The target is a polymer-forming cytoskeletal protein from Actinomycetes, or possibly one domain of it: MRTENGKIENRTTLTEYLQLHGMWVGDCTVTHGAHLQLHGTITGDLTVGKGSTATVHGMVSGHLTAIGRVEVAGMVVGRATGGGLTVARGAHVGR

The starting binder is a nanobody (VHH) of 113 residues: QVQLQESGGGLVQAGGSLRLSCAASGNTFSSYIMGWYRQAPGKEREFVAAIAGDGDTYYADSVKGRFTISRDNAKNTVYLQMNSLKPEDTAVYYCASFSGGYWGQGTQVTVSS

In silico complex, binder last:
Amino acid sequence: MRTENGKIENRTTLTEYLQLHGMWVGDCTVTHGAHLQLHGTITGDLTVGKGSTATVHGMVSGHLTAIGRVEVAGMVVGRATGGGLTVARGAHVGR
Amino acid sequence: QVQLQESGGGLVQAGGSLRLSCAASGNTFSSYIMGWYRQAPGKEREFVAAIAGDGDTYYADSVKGRFTISRDNAKNTVYLQMNSLKPEDTAVYYCASFSGGYWGQGTQVTVSS
Repeated sequence: MRTENGKIENRTTLTEYLQLHGMWVGDCTVTHGAHLQLHGTITGDLTVGKGSTATVHGMVSGHLTAIGRVEVAGMVVGRATGGGLTVARGAHVGR
Repeated sequence: QVQLQESGGGLVQAGGSLRLSCAASGNTFSSYIMGWYRQAPGKEREFVAAIAGDGDTYYADSVKGRFTISRDNAKNTVYLQMNSLKPEDTAVYYCASFSGGYWGQGTQVTVSS
């Protein structure tokens, strides 16, 4: 498992397990069976592909598309859509 | 290029209050999601609060009801009003642009018991 407290820039895809407390700058696509455990922020859109997963305890500043399984316990400022989406009690989604 | 300047940190007794300010650059400030992270020694960085361009606010559970975030778009400034401070609020507080992916240098808040 990789833990990151800093910024991740100039990447668009995640293909491994990442525990992020810092920022992913830009859009993030989680693919190839990867997992994102987000405590920090995705500054763009988050897409979780089929077979991949994420937990959102922090913030997605853009839109979330959950084709794979995504639990949102934190905040998605934009719209959250997709058949893999679960929104926990107390979470914020959807503008 | 983008500059975030925090101010207002300091030492305060438990139960007290502080107001943090963050001056931001750029004409696009009004559309940016702005806010605050914090990091205590030996701990992971954590989200505190955010305010969207339209004024909607978001708070971490640990600060709800005690902290209030606001913005003044004419001054390109974000504020964090911190009331009922607890020793566990001790941290470096970083102003952040959640739209632009920037943090400032931080301001120290120390809450003594």

The site consists mostly of loops. The binder's CDR3 and framework cover target M23, T41 and M59, while its CDR1 and CDR2 extend toward target M75 and V77. Numbering is sequential along each chain and follows no antibody scheme. All structures and binding outcomes here come from evaluating computer-built interfaces, and none is measured. Each mutant is compared with the parent sequence, the best design up to that point.

## Mutant 1

After Y32→M/F98→L/S99→N, how well does this binder bind?

Better than before, by prediction, and this mutant becomes the parent sequence. In CDR3, L98 gives up the phenylalanine's contact with target M23 but keeps the packing against target T41 and M59 and the backbone hydrogen bond to target S61. Binder N99 only grazes the surface, M32 makes no lasting contact, and framework Y37 gains packing against target G40. Leucine may fit more comfortably, but this mutant cannot separate the three substitutions.

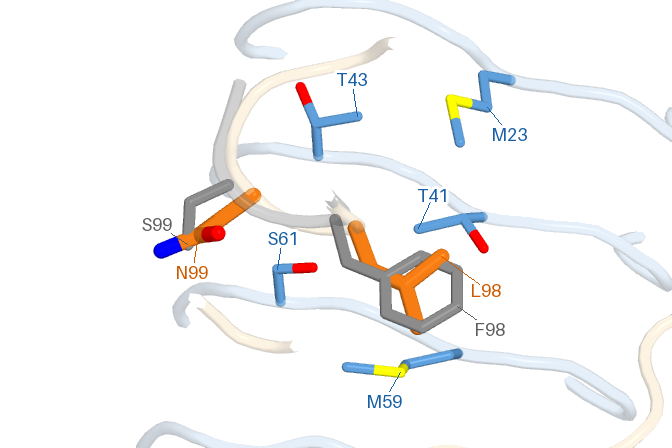
F98→L and S99→N, with old side chains in gray, new ones in orange, and target M23, T41, T43, M59 and S61 in blue. Dashes in these pictures mark polar contacts in a single prediction; some don't hold up in repeat predictions, and the text doesn't count them.

## Mutant 2

Does T57→D/L98→Y leave binding better or worse than in the parent sequence?

Far worse, in the model. Binder Y98 keeps the leucine's contacts with target T41, M59 and S61, and position 57 in CDR2 has no stable contact either way. The contacts do not explain the drop, though the bulkier ring or the added charge could contribute.

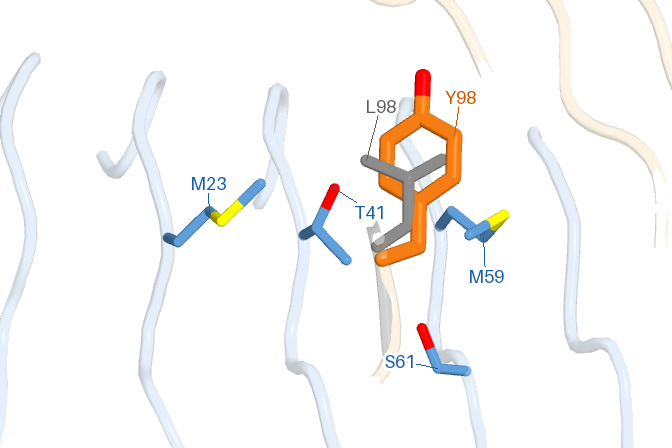
L98→Y beside target M23, T41, M59 and S61.

## Mutant 3

Should we expect N99→F/G101→L to bind worse than the parent sequence?

Yes, it is predicted to bind much worse. In the parent, binder N99 brushes target T43 and S61, and the backbone of G101 hydrogen-bonds to target K7. The mutant cannot be placed reliably on the target, so its contacts are unknown. Two large hydrophobic side chains may crowd or reshape CDR3.

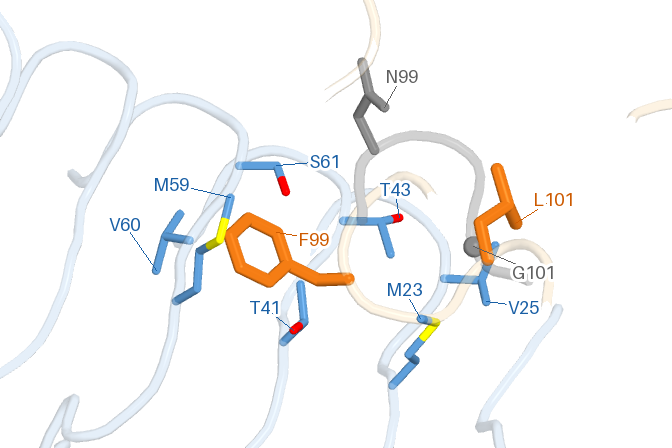
N99→F/G101→L laid onto the parent's pose, near target M23, V25, T41, T43, M59 and S61.

## Mutant 4

True or false: would N99→W/G101→R cost the binder some of its binding?

True, much of the predicted binding is lost. The same CDR3 positions now carry an indole and a long, charged side chain, and again no dependable binding mode emerges. Leucine and arginine differ greatly in polarity, so added bulk or the loss of glycine seems a likelier common cause than hydrophobicity at 101.

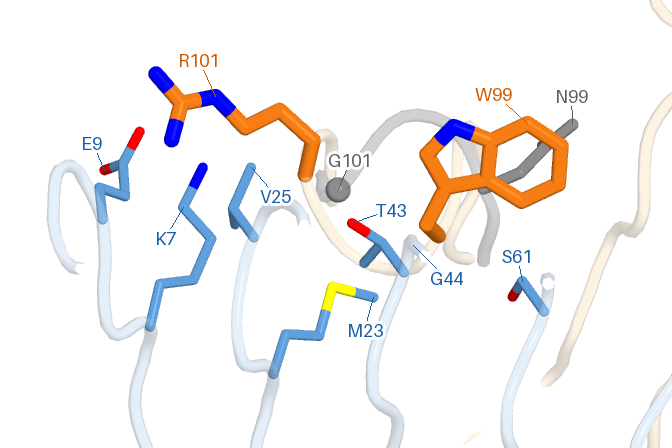
N99→W/G101→R laid onto the parent's pose, near target K7, E9, M23, V25, T43 and S61.

## Mutant 5

What is the net effect on binding of T57→N/Y58→R/L98→T?

A large computed loss, with no trustworthy pose. In the parent, binder Y58 in CDR2 rests on target G74 and M75, and L98 on target T41 and M59, while binder T57 has no stable contact. Methionines generally suit nonpolar partners, so arginine and threonine may weaken both patches, though their shares are unknown.

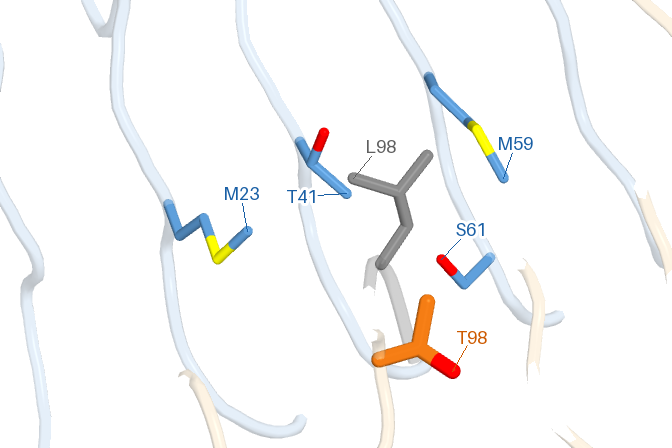
L98→T laid onto the parent's pose, beside target M23, T41, M59 and S61.

## Mutant 6

If I33→M/A96→I/L98→F were made, would the result be a stronger or weaker binder?

Much weaker, according to the model, and its placement is uncertain. In the parent, binder I33 in CDR1 lies against target M59, S61 and V77, A96 skims target M23, and L98 also meets target M59. All three replacements are hydrophobic, which suggests that side-chain shape and size matter here as well.

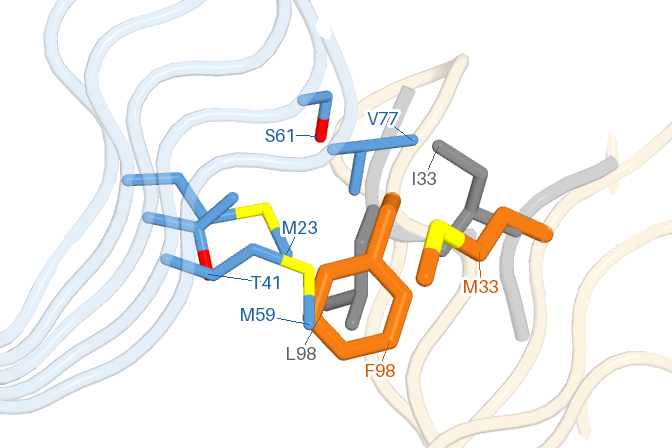
L98→F and I33→M with target M23, T41, M59, S61 and V77.

## Mutant 7

How well does the binder bind after S31→V/A52→K/L98→K?

Probably far less well, as the model predicts a steep drop and settles on no clear pose. Binder S31 in CDR1 and A52 in CDR2 have no lasting contacts to lose. K98 would bring a charge against target M59 where leucine offers nonpolar packing. That makes it a plausible cause, but the other substitutions cannot be excluded.

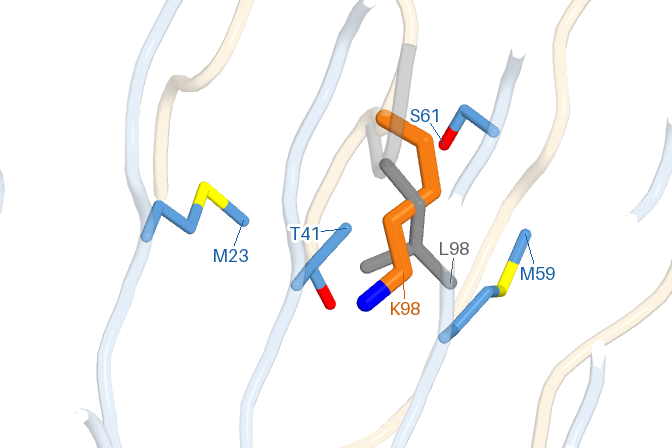
L98→K laid onto the parent's pose, beside target M23, T41, M59 and S61.

## Mutant 8

Does G101→L alone leave binding better or worse than in the parent sequence?

Far worse, by prediction, with no reliable pose. Binder G101 bonds to target K7 through its backbone, which leucine could in principle also do. The position therefore probably needs glycine's small size or its freedom of backbone angles. This substitution is enough to produce a loss like that of mutant 3, without N99→F.

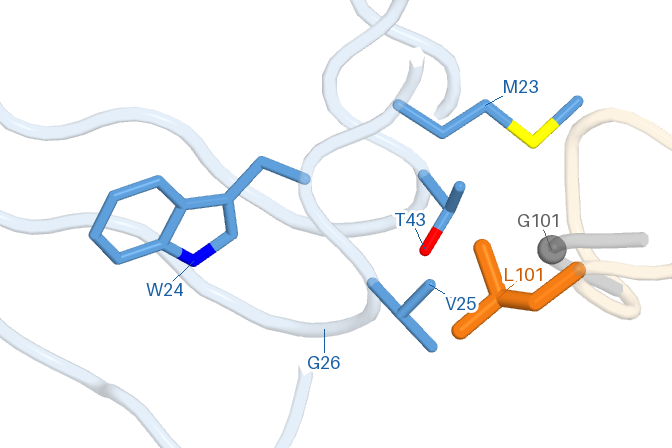
G101→L laid onto the parent's pose, near target M23, W24, V25, G26 and T43.

## Mutant 9

In deciding which designs to keep, should we expect L98→F to bind worse than the parent sequence?

Yes, its modelled binding is worse. Restoring phenylalanine recovers the contact with target M23 and keeps those with target T41, M59 and S61, but binder R45 in the framework loses its packing on target N5. The ring may shift how the binder sits. This reversal suggests that leucine supplies at least part of the gain in mutant 1, despite touching less of the target.

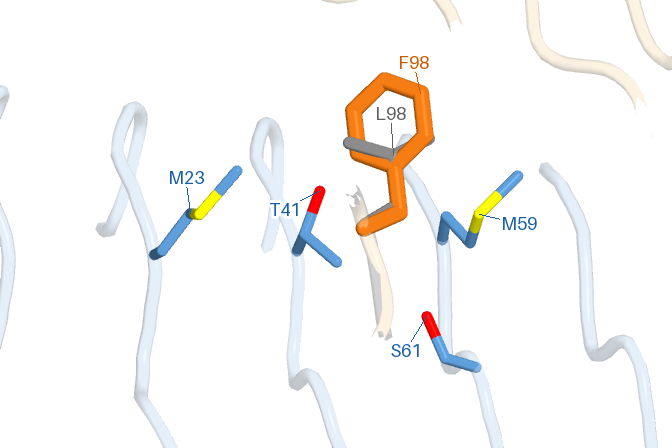
L98→F beside target M23, T41, M59 and S61.

## Mutant 10

Is it true or false that I33→T/S97→G would cost some binding?

True, and the predicted loss is large. Threonine offers less nonpolar surface where binder I33 meets target M59, S61 and V77. Binder S97 only brushes target M23, but glycine there could loosen CDR3. Without a credible pose for the mutant, either explanation remains possible.

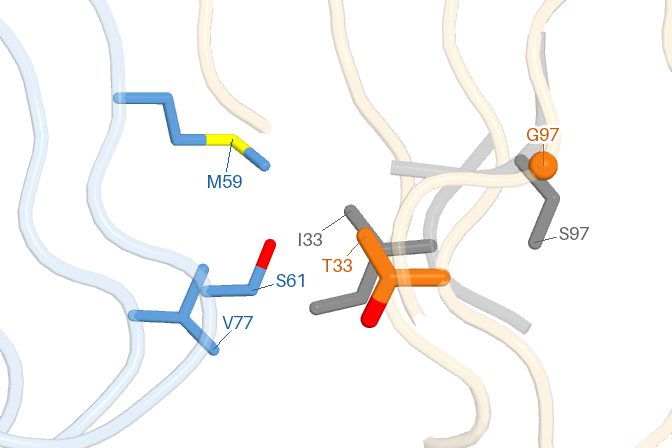
I33→T/S97→G with target M59, S61 and V77.

## Mutant 11

What is the net effect on binding when the parent sequence receives L98→Y/N99→W?

A large net loss is computed, and the binding mode is unresolved. Two big aromatics replace a leucine that lies on target T41 and M59 and an asparagine at the edge of target T43 and S61. Crowding is a reasonable guess, consistent with mutants 2 and 4, although neither substitution is tested alone.

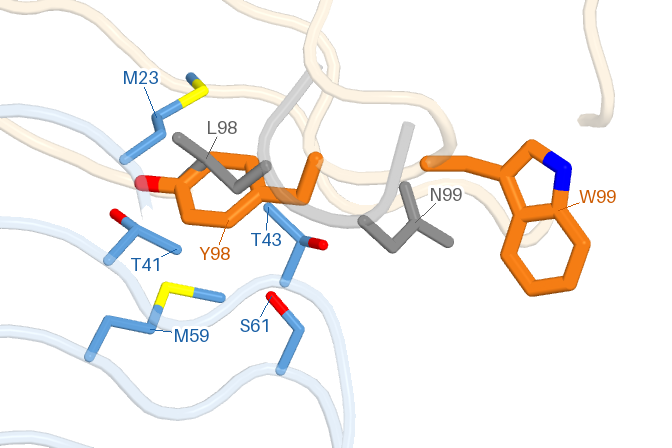
L98→Y/N99→W laid onto the parent's pose, near target M23, T41, T43, M59 and S61.

## Mutant 12

Would you call the G55→R/L98→F/N99→S mutant a stronger or weaker binder?

Much weaker, as modelled. Binder F98 again adds target M23 to its contacts, S99 grazes the same residues as N99, and R55 in CDR2 finds no steady partner. The loss exceeds that from L98→F alone, so G55→R, N99→S or both probably add to it. The contacts do not show how.

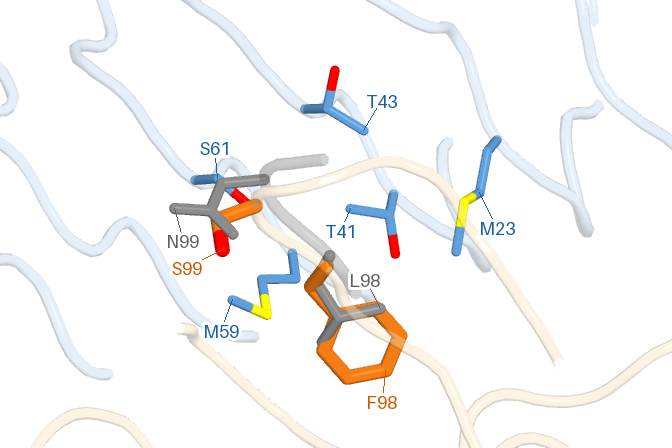
L98→F and N99→S beside target M23, T41, T43, M59 and S61.

## Mutant 13

After A52→L, how well does this binder bind?

It is predicted to bind better, and it becomes the new parent sequence. Alanine at this CDR2 position makes no stable contact, whereas leucine reaches target M75, V77 and R95. Nearby, binder D54 gains a salt bridge with target R95. The longer side chain appears to fill unused space over a nonpolar patch, and it may help hold the arginine near the aspartate.

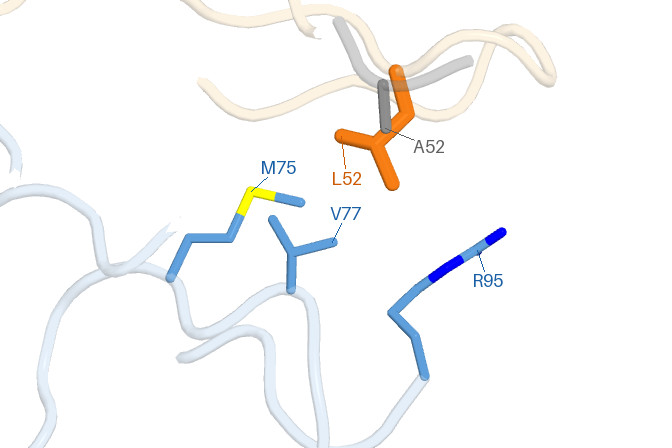
A52→L with target M75, V77 and R95.

## Mutant 14

Does S31→T leave the binder binding better or worse?

Neither; computed binding looks about equal, and the parent sequence keeps S31. Neither serine nor threonine at this CDR1 position engages the target steadily. Binder L52 loses its packing on target R95 at no evident cost, which suggests that this particular contact is dispensable.

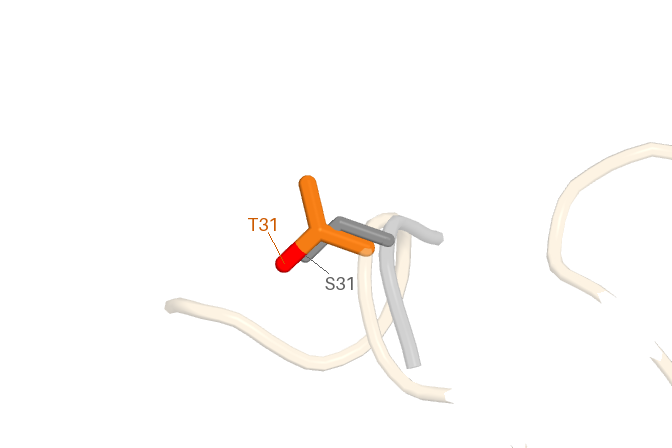
S31→T, with no target residue close enough to be drawn.

## Mutant 15

Should T57→A/G100→S bind the target worse than the parent sequence?

No, it is expected to bind better, and both substitutions are carried forward. Binder S100 in CDR3 lightly touches target V25 and T43, where glycine makes no lasting contact. Binder position 57 still has no steady partner, and framework W103 loses its packing on target G6. These small changes do not clearly explain the gain. Serine might stiffen the loop, but neither substitution can take the credit alone.

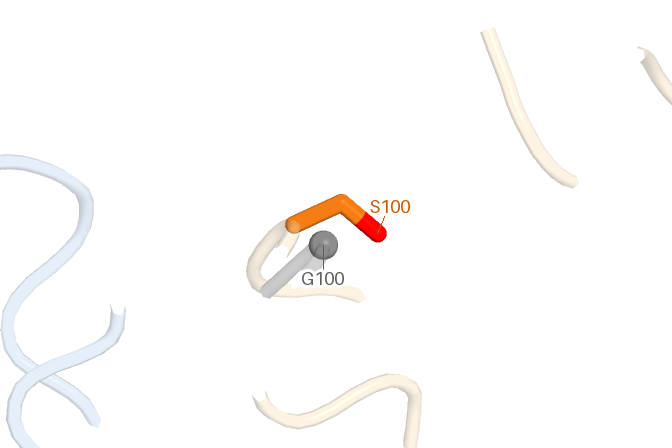
G100→S, shown without any target residues.

## Mutant 16

True or false: would Y102→W cost the binder some of its binding?

False; predicted binding is about the same, and the parent sequence keeps Y102. Either ring at this CDR3 position only skims target K7 and M23, so the larger one seems to add little. Binder R45 gains a backbone hydrogen bond to target H21 with no apparent benefit.

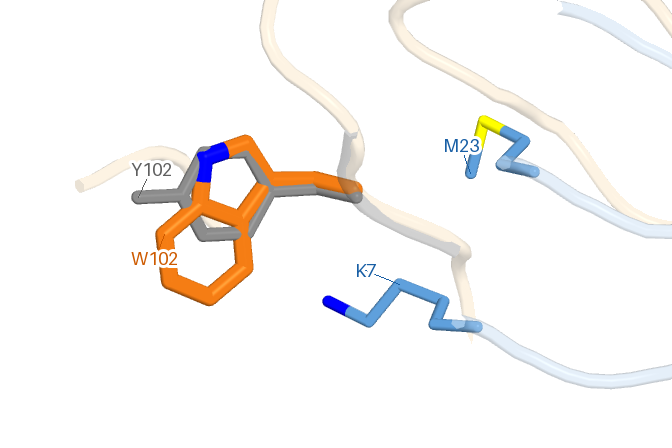
Y102→W beside target K7 and M23.

## What the target wants

The best design is mutant 15: QVQLQESGGGLVQAGGSLRLSCAASGNTFSSMIMGWYRQAPGKEREFVAAILGDGDAYYADSVKGRFTISRDNAKNTVYLQMNSLKPEDTAVYYCASLNSGYWGQGTQVTVSS

It carries Y32→M/A52→L/T57→A/F98→L/S99→N/G100→S. It is predicted to bind far better than the starting nanobody, and its interface is modelled with confidence.

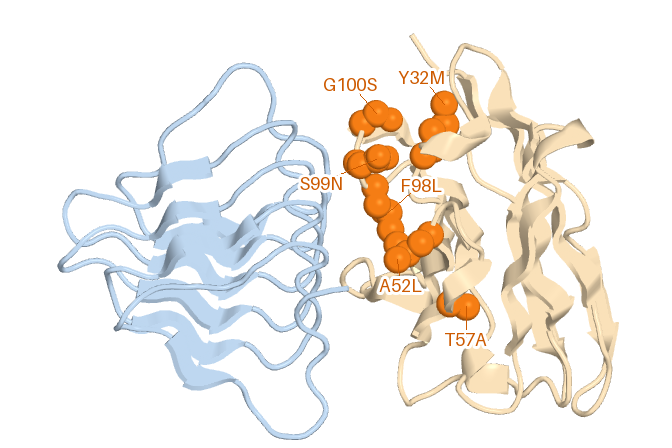
The whole final complex, with the target in pale blue, the binder in pale orange, and side chains that differ from the start as orange spheres.

The predictions favor medium-sized aliphatic side chains over this methionine-rich surface. Binder L98 covers target M59 while its backbone bonds to target S61, and binder I33 lies on target M59 and V77. At binder position 52, leucine is preferred to alanine. In the final model it rests against target R95, which forms salt bridges with the binder's acidic D54 and D56.

Unchanged aromatic and polar residues complete the modelled interface. Binder Y58 meets target M75 and H92, W103 covers target K7, G22 and M23, Y37 hydrogen-bonds to target T41, and binder E44 and R45 bond to target N5. None of these is substituted alone, so the case for keeping them rests mainly on their contacts.

The predictions argue most directly for keeping glycine at binder position 101 and avoiding phenylalanine at 98. Less directly, since the evidence comes from combined substitutions, they disfavor tyrosine, threonine or lysine at 98, large aromatics at 99, and replacement of I33. Conservative changes at the binder's peripheral positions 31 and 102 are expected to make little difference.